Fitting a nanobody to a DUF4219 protein

How do you grip a surface where small hydrophobic patches lie among lysines and an asparagine? A binder has to cover the carbon without stranding the polar groups. That is the problem posed by the helices and neighbouring loop of our target, a DUF4219 domain-containing protein from the grasses, Poaceae.

Here is the target: MGCIKDIPTLKGDNYAEWKRKLDLAFILGEVDWVLITPCPIEPAELIKGENESDADWQKRQRDNAPLVMSYDIEQKKWSLANKKCLAVVKNTIEPTILGSIPECDAVSEYLERIKSQFTGSSKTYAT

And here is the starting nanobody: EVQLVESGGGVVQPGGSLRLSCVASRIDFSESVMAWYRQTPGNQRDWLATILSPSFSFYADSVKGRFTVSRDNAKNTVYLQMNSLRPEDTALYYCRDLIDDYWGQGTLVTVSS

Predicted complex (target, then binder):
């Protein structure tokens, strides 16, 4: 079976090539969706109204249960995909560059922080 | 609590082959991202290969075409097949869990005539 054998290490001069191959790896690993999907939002806690009948309250609880179950499933899927993407990104970055990037929980934000470093560098002529 | 145990190291002549194994315990191995590194005296550990799934892996330039990483999720094991070994491949070889950042203790490979 084919393996992805060609993600170069991110260095000062190869951001575009690194990003292109990283994106392909995420597609082939079926984790690319996490880059455009925000972390699921936990459903608000239900609180019985002061004038809400027991029957209406029980109906709201029954209607809410599928939302909570869906959240639990989707949050776990998102968290795992996000952790996998972060591991791959960090593994493919030269250590000196890795140390300069502030930690964050979401790979999409982490990638924006990386892009900011190389967008600024690529616009500056250093001699 | 997590344990990664490498094995399969040894002495081999140039051009030879070895297969390293790393058995993991107390992790969700099927969801892990596993990697191989090596270290020579006086140097940092060098990354060699990373594997997410049986069909999704990638390699450092220095070992492409010679080394192959694979995994058996049923046995909680990741492998490194090393072919066409050179004296420069002499090192202590480690496996690593990239998500939770655990390391094994290493297995020694010596390539010498």
């Amino acid at each position: 079976m084919g393996c992805i054998k060609d993600i170069p290490t991110l260095k000062g001069d190869n951001y575009a090539e690194w990003k292109r191959k990283l994106d392909l790896a995420f597609i082939l690993g079926e984790v690319d969706w996490v880059l455009i999907t925000p972390c699921p939002i936990e459903p608000a806690e239900l609180i019985k109204g002061e004038n809400e009948s027991d029957a209406d309250w029980q109906k709201r609880q029954r209607d809410n249960a599928p939302l909570v179950m869906s959240y639990d499933i989707e949050q776990k899927k998102w968290s795992l995909a996000n952790k996998k993407c972060l591991a791959v990104v960090k593994n493919t970055i030269e250590p000196t560059i890795l140390g300069s990037i502030p930690e964050c929980d979401a790979v999409s934000e982490y990638l924006e922080r990386i892009k900011s470093q190389f967008t600024g560098s690529s616009k500056t002529y250093a001699t | 609590e997590v344990q990664l145990v490498e094995s399969g190291g040894g002495v081999v002549q140039p051009g030879g082959s070895l297969r390293l194994s790393c058995v993991a315990s107390r992790i969700d191995f099927s969801e892990s991202v596993m990697a191989w590194y090596r270290q020579t005296p006086g140097n940092q550990r060098d990354w060699l290969a990373t594997i997410l799934s049986p069909s999704f892996s990638f390699y450092a330039d220095s070992v492409k075409g010679r080394f192959t990483v694979s995994r058996d999720n049923a046995k909680n094991t990741v492998y490194l097949q090393m072919n066409s070994l050179r004296p420069e491949d002499t090192a202590l070889y480690y496996c690593r869990d990239l998500i939770d950042d655990y390391w094994g203790q290493g297995t020694l490979v010596t390539v010498s005539s």

Numbering is sequential along each chain, not by an antibody scheme. All structures and outcomes here are computed predictions, untested by experiment.

At the start, the binder's F56 rests on target A25 and G29, and its F58 on K5, I7, V88 and T92. Target N91 takes hydrogen bonds from binder Y37, W47 and T50 and packs against L98. Each trial mutates the best design so far, which I call the parent.

Looking first at L52Y with L98R, the predicted binding verdict is strongly unfavorable. Binder L52 grazes target V88 in the parent, while L98 lies against N91. The variant has no reliable pose, so crowding by the larger side chains is only a guess.

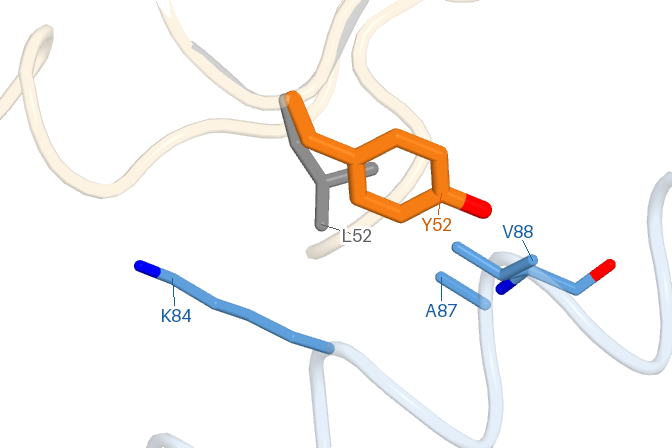
L52Y laid onto the parent's pose near target K84, A87 and V88, with the old side chain gray, the new orange and target residues blue. The close-ups each come from a single predicted structure, whose polar contacts are dashed; the text goes by what most predictions agree on, which may be fewer bonds.

Assuming the binder acquires S55D and L98Q, the complex is predicted to be less stable. Position 55 still just brushes target C3. Glutamine only skims N91, where leucine packed, and binder Y37 loses its hydrogen bond there. Perhaps leucine helps shelter those hydrogen bonds.

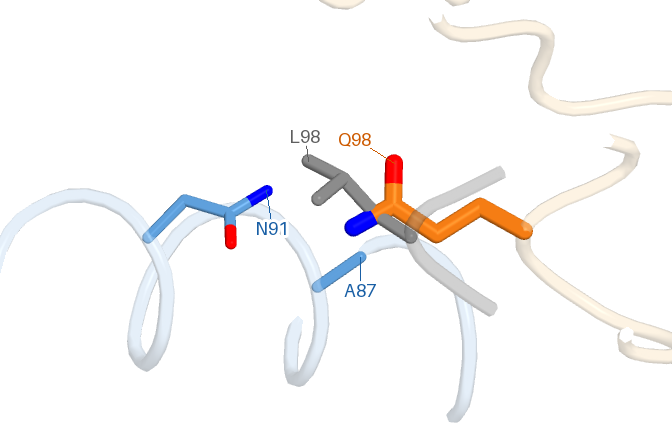
L98Q beside target A87 and N91.

Computed against the parent, F56Y with S57G is flat for binding. Tyrosine keeps target A25, trades G29 for K5 and L28, and hydrogen-bonds to the K5 backbone, while glycine lets go of the loop. The pose shifts and binder R96 replaces T50 at target N91, so gains may offset losses. We keep the parent.

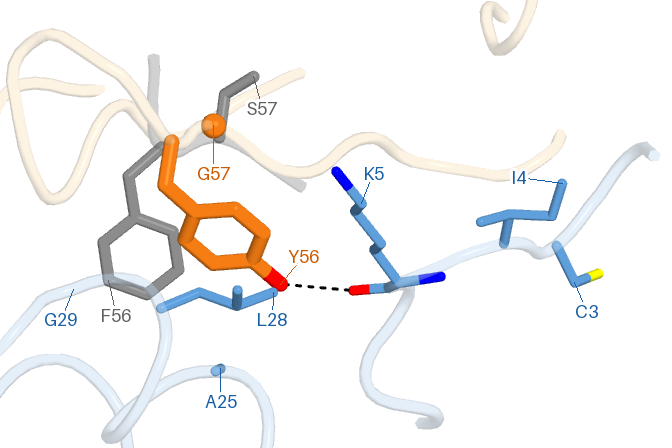
F56Y and S57G with target K5, A25, L28 and G29.

With F56M and F58M in place, predicted binding is far weaker. No dependable pose emerges. Methionine is hydrophobic too, so I suspect that flexible chains cannot replace the broad packing of one or both rings.

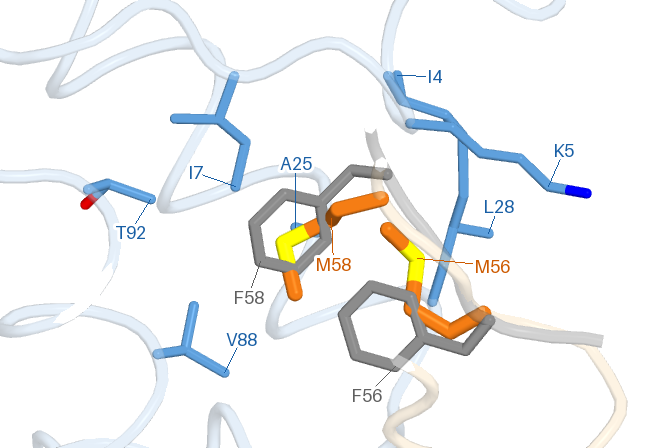
F56M and F58M among target I7, A25, V88 and T92.

Against the target, the S55G and F56L form is modelled on a par with the parent, which stays. Glycine gives up a faint touch on target C3, and position 56 moves from A25 and G29 to I4 and L28. Apparently a ring is not essential there.

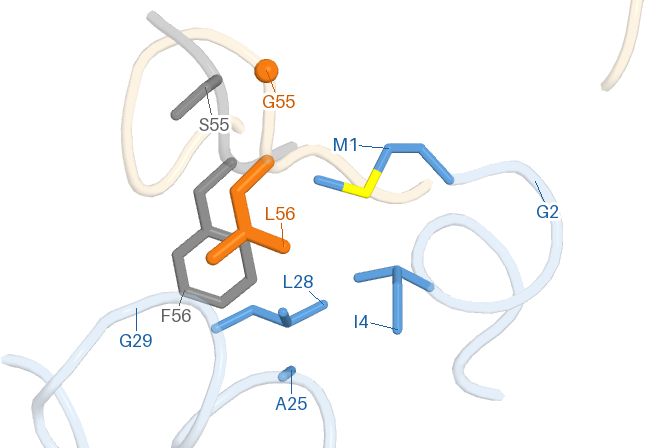
F56L and S55G near target I4, A25, L28 and G29.

Note that S55T with L98F is expected to weaken the complex greatly. Phenylalanine may be too bulky for leucine's place against target N91, but the variant's placement is uncertain, and threonine could share the blame.

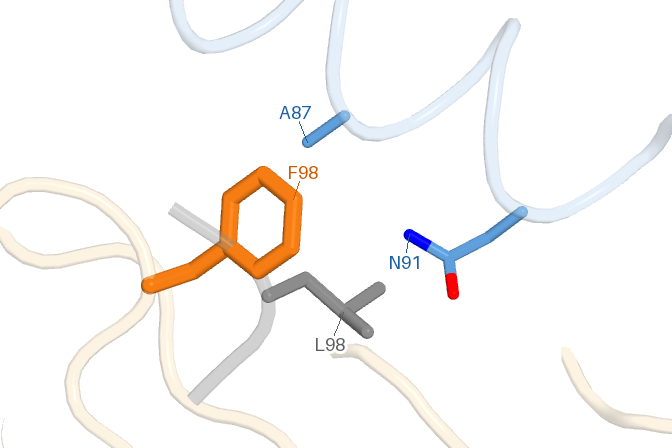
L98F beside target A87 and N91.

For S55R with Y59L, the computed verdict is unfavorable. The original residues only graze target C3 and K5, and no trustworthy pose explains the loss. Arginine might be unwelcome near a loop that already carries lysine.

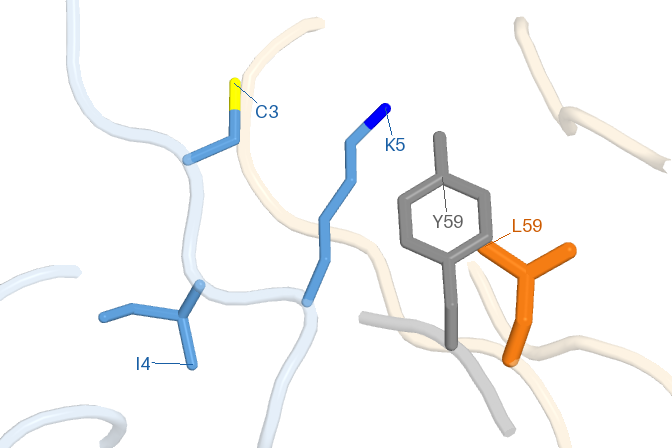
Y59L near target C3, I4 and K5.

Give the binder S55D and L98E, and the modelled complex is less stable. Aspartate makes no steady contact. Glutamate hydrogen-bonds to target N91 in place of leucine's packing, but binder Y37 and T50 lose their bonds to that asparagine. A new hydrogen bond can come at the expense of existing ones.

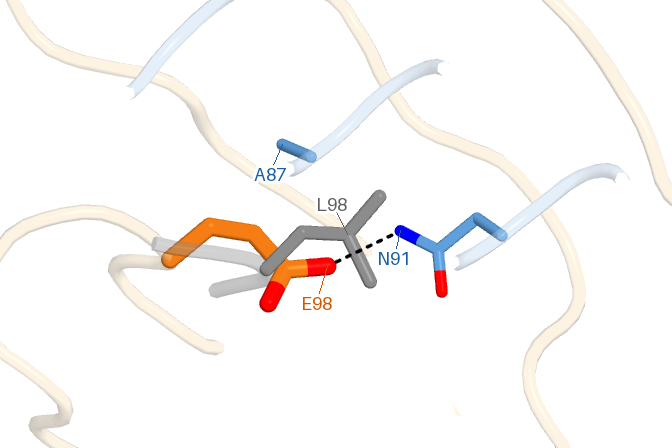
L98E with target A87 and N91.

Compared with the parent, Y59D with I99D computes as strongly negative for binding. Binder I99 packs against target K83, and Y59 brushes K5, so acids might seem natural replacements. The variant cannot be placed reliably, but lysine also has a long hydrocarbon stem, which may be what isoleucine uses.

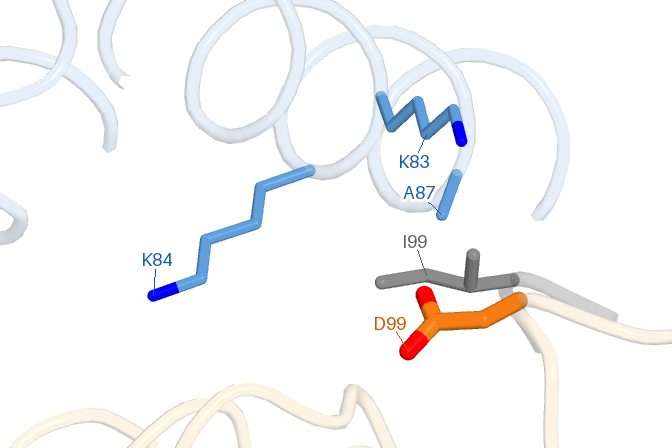
I99D laid onto the parent's pose, with target K83, K84 and A87.

With E31I and D100N, expected binding is much weaker. In the parent, E31 packs against target L80 and forms a salt bridge with K84, while D100 has no steady partner. The pose becomes uncertain; removing negative charge near the target's lysines is a plausible cause.

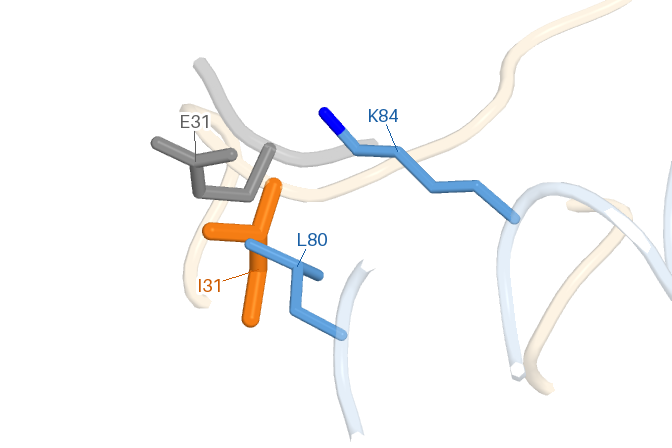
E31I beside target L80 and K84.

The F56Q and S57K form is predicted to perform far worse than the parent. Without a convincing pose, I can only infer that glutamine is too polar for target A25 and G29, or that the new lysine is repelled by K5, which serine touched lightly.

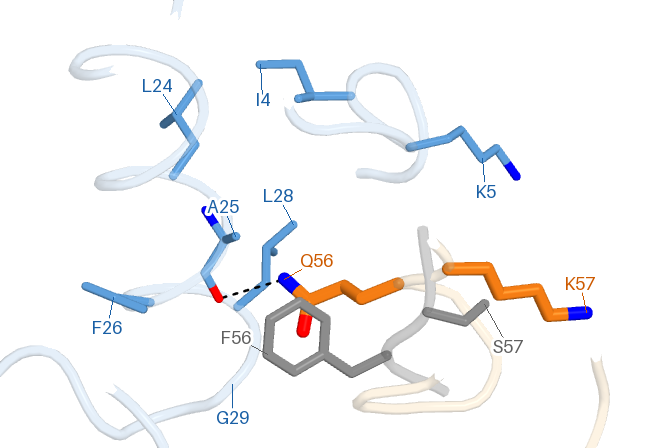
F56Q and S57K near target K5, A25, F26 and G29.

S55D with D100N is expected to weaken the complex. Position 55 goes from grazing target C3 to packing against M1, position 100 still has no steady contact, and binder F58 leaves target K5. These contacts offer no clear explanation, though S55D has now accompanied a loss with three different partners.

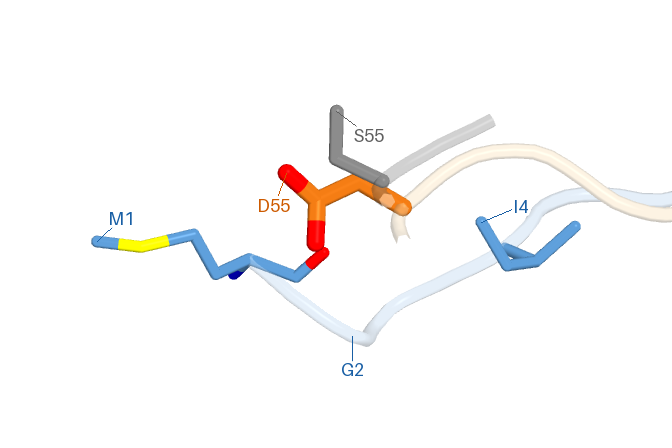
S55D with target M1, G2 and I4.

Looking at S57A with I99M, the predicted verdict is neutral. Alanine keeps only a light touch on target K5. Methionine retains K83 and adds K84, and binder D100 gains a salt bridge to K83. Another hydrophobic chain seems acceptable at 99, but the parent stays.

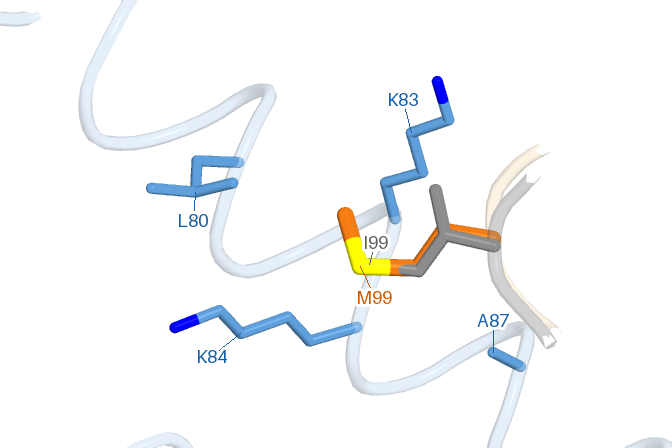
I99M among target L80, K83, K84 and A87.

If the binder takes on L52G and L98P, the complex is predicted to be far less stable. Glycine removes the side chain next to target V88, and proline constrains the binder's backbone opposite N91. Either could hurt, and there is no reliable pose to separate them.

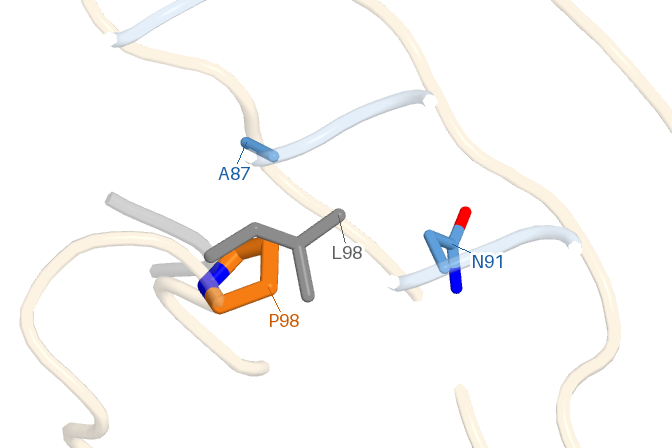
L98P laid onto the parent's pose near target A87 and N91.

Computed against the parent, E31D with S57T is positive for binding. The shorter acid keeps target L80 but loses the salt bridge to K84, against which binder I99 now packs. Threonine merely brushes I4, and binder F58 leaves K5. That salt bridge appears dispensable, though neither mutation can be credited alone. Both carry forward into the new parent.

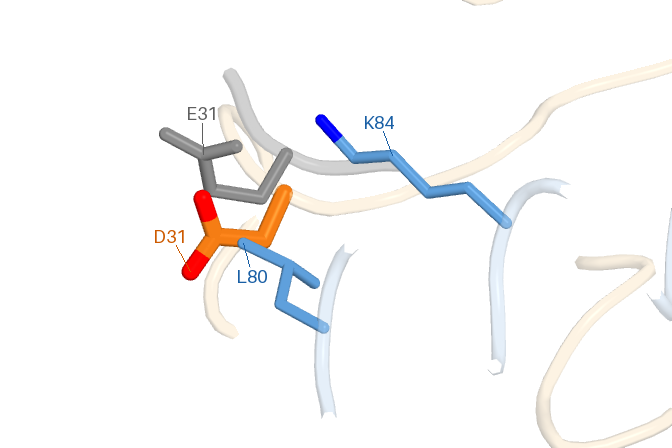
E31D beside target L80 and K84.

With L52F and S55T added, modelled binding is far weaker. In this parent L52 packs against target V88; phenylalanine also reaches V31 and K84, and T55 gains a backbone hydrogen bond to K5. Binder F56 and F58 pick up K5, but F58 loses T92 and I99 loses K84. The larger ring may be displacing more useful packing.

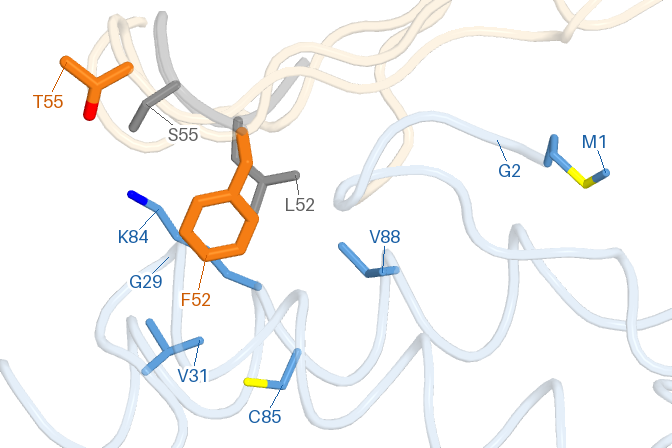
L52F and S55T with target V31, K84 and V88.

Against the target, the L52V and D101E form is predicted to outperform the parent. Valine eases off target V88, only grazing it and K84, and neither acid at 101 makes steady contact. Meanwhile binder F56 gains K5, and T57 bonds to K5 backbone to backbone. A smaller residue at 52 may let this binder loop settle, although D101E could contribute. This becomes the parent.

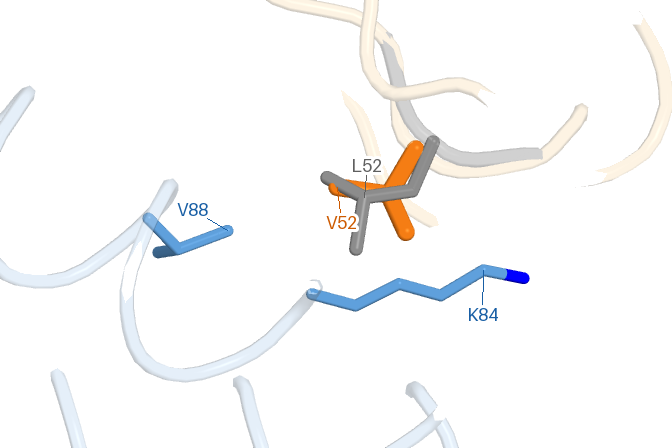
L52V near target K84 and V88.

Note that V52Q with I99Y is expected to weaken the complex severely. Glutamine brings a longer, polar chain toward target V88, and tyrosine puts a broad ring where isoleucine fits against K83 and K84. Poor fit is my inference, since the pose is unresolved.

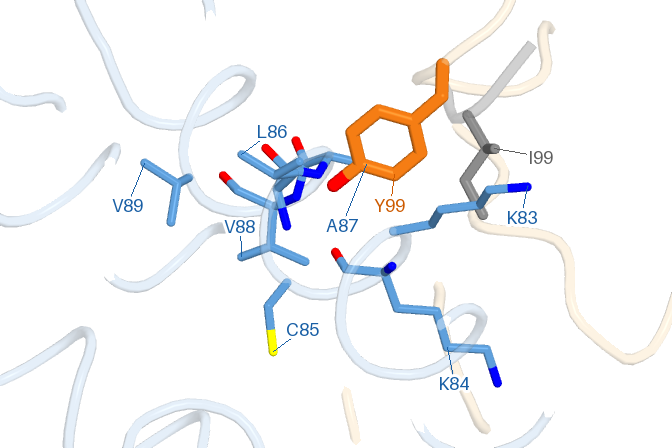
I99Y laid onto the parent's pose, with target K83, K84, A87 and V88.

For V33M with F58I, the predicted verdict is strongly unfavorable. The parent's V33 lies against target K84, and its F58 spans I7, V88 and T92. No credible pose results. Methionine may crowd its site, or isoleucine may lack the ring's reach.

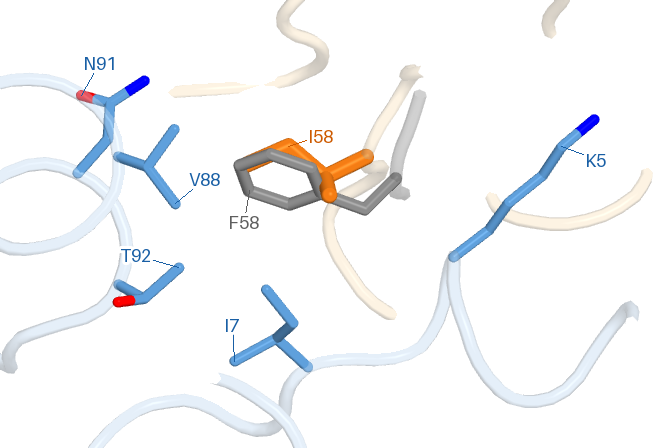
F58I among target K5, I7, V88, N91 and T92.

The best design overall therefore carries E31D, L52V, S57T and D101E. It is predicted to bind far better than the start, with moderate confidence in the modelled interface.

Its sequence is: EVQLVESGGGVVQPGGSLRLSCVASRIDFSDSVMAWYRQTPGNQRDWLATIVSPSFTFYADSVKGRFTVSRDNAKNTVYLQMNSLRPEDTALYYCRDLIDEYWGQGTLVTVSS

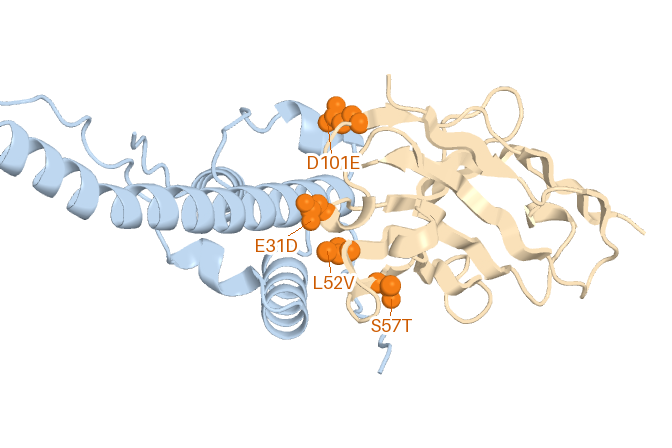
The final complex, with the target pale blue, the binder pale orange and the side chains changed from the start as orange spheres.

So what does this target want? The predictions favor hydrophobic packing around a well-satisfied asparagine. On the binder, that means phenylalanine at 58 across target I7, V88 and T92, and leucine at 98 against N91, with W47 and T50 supplying hydrogen bonds. Binder position 56 suits a sizeable, mostly nonpolar residue: phenylalanine, tyrosine or leucine. Position 99 suits isoleucine or methionine along target K83 and K84.

Around that core, they favor a short acid at 31 beside target L80, compact valines at 33 and 52, and S55 and T57 making backbone hydrogen bonds to target K5. Because the mutations came in pairs, individual blame stays tentative, but the predictions argue against replacing L98 or F58, against rings, glycine or glutamine at 52, against charge or threonine at 55, and against aspartate or tyrosine at 99. Above all, they favor preserving the core contacts over adding new ones at their expense.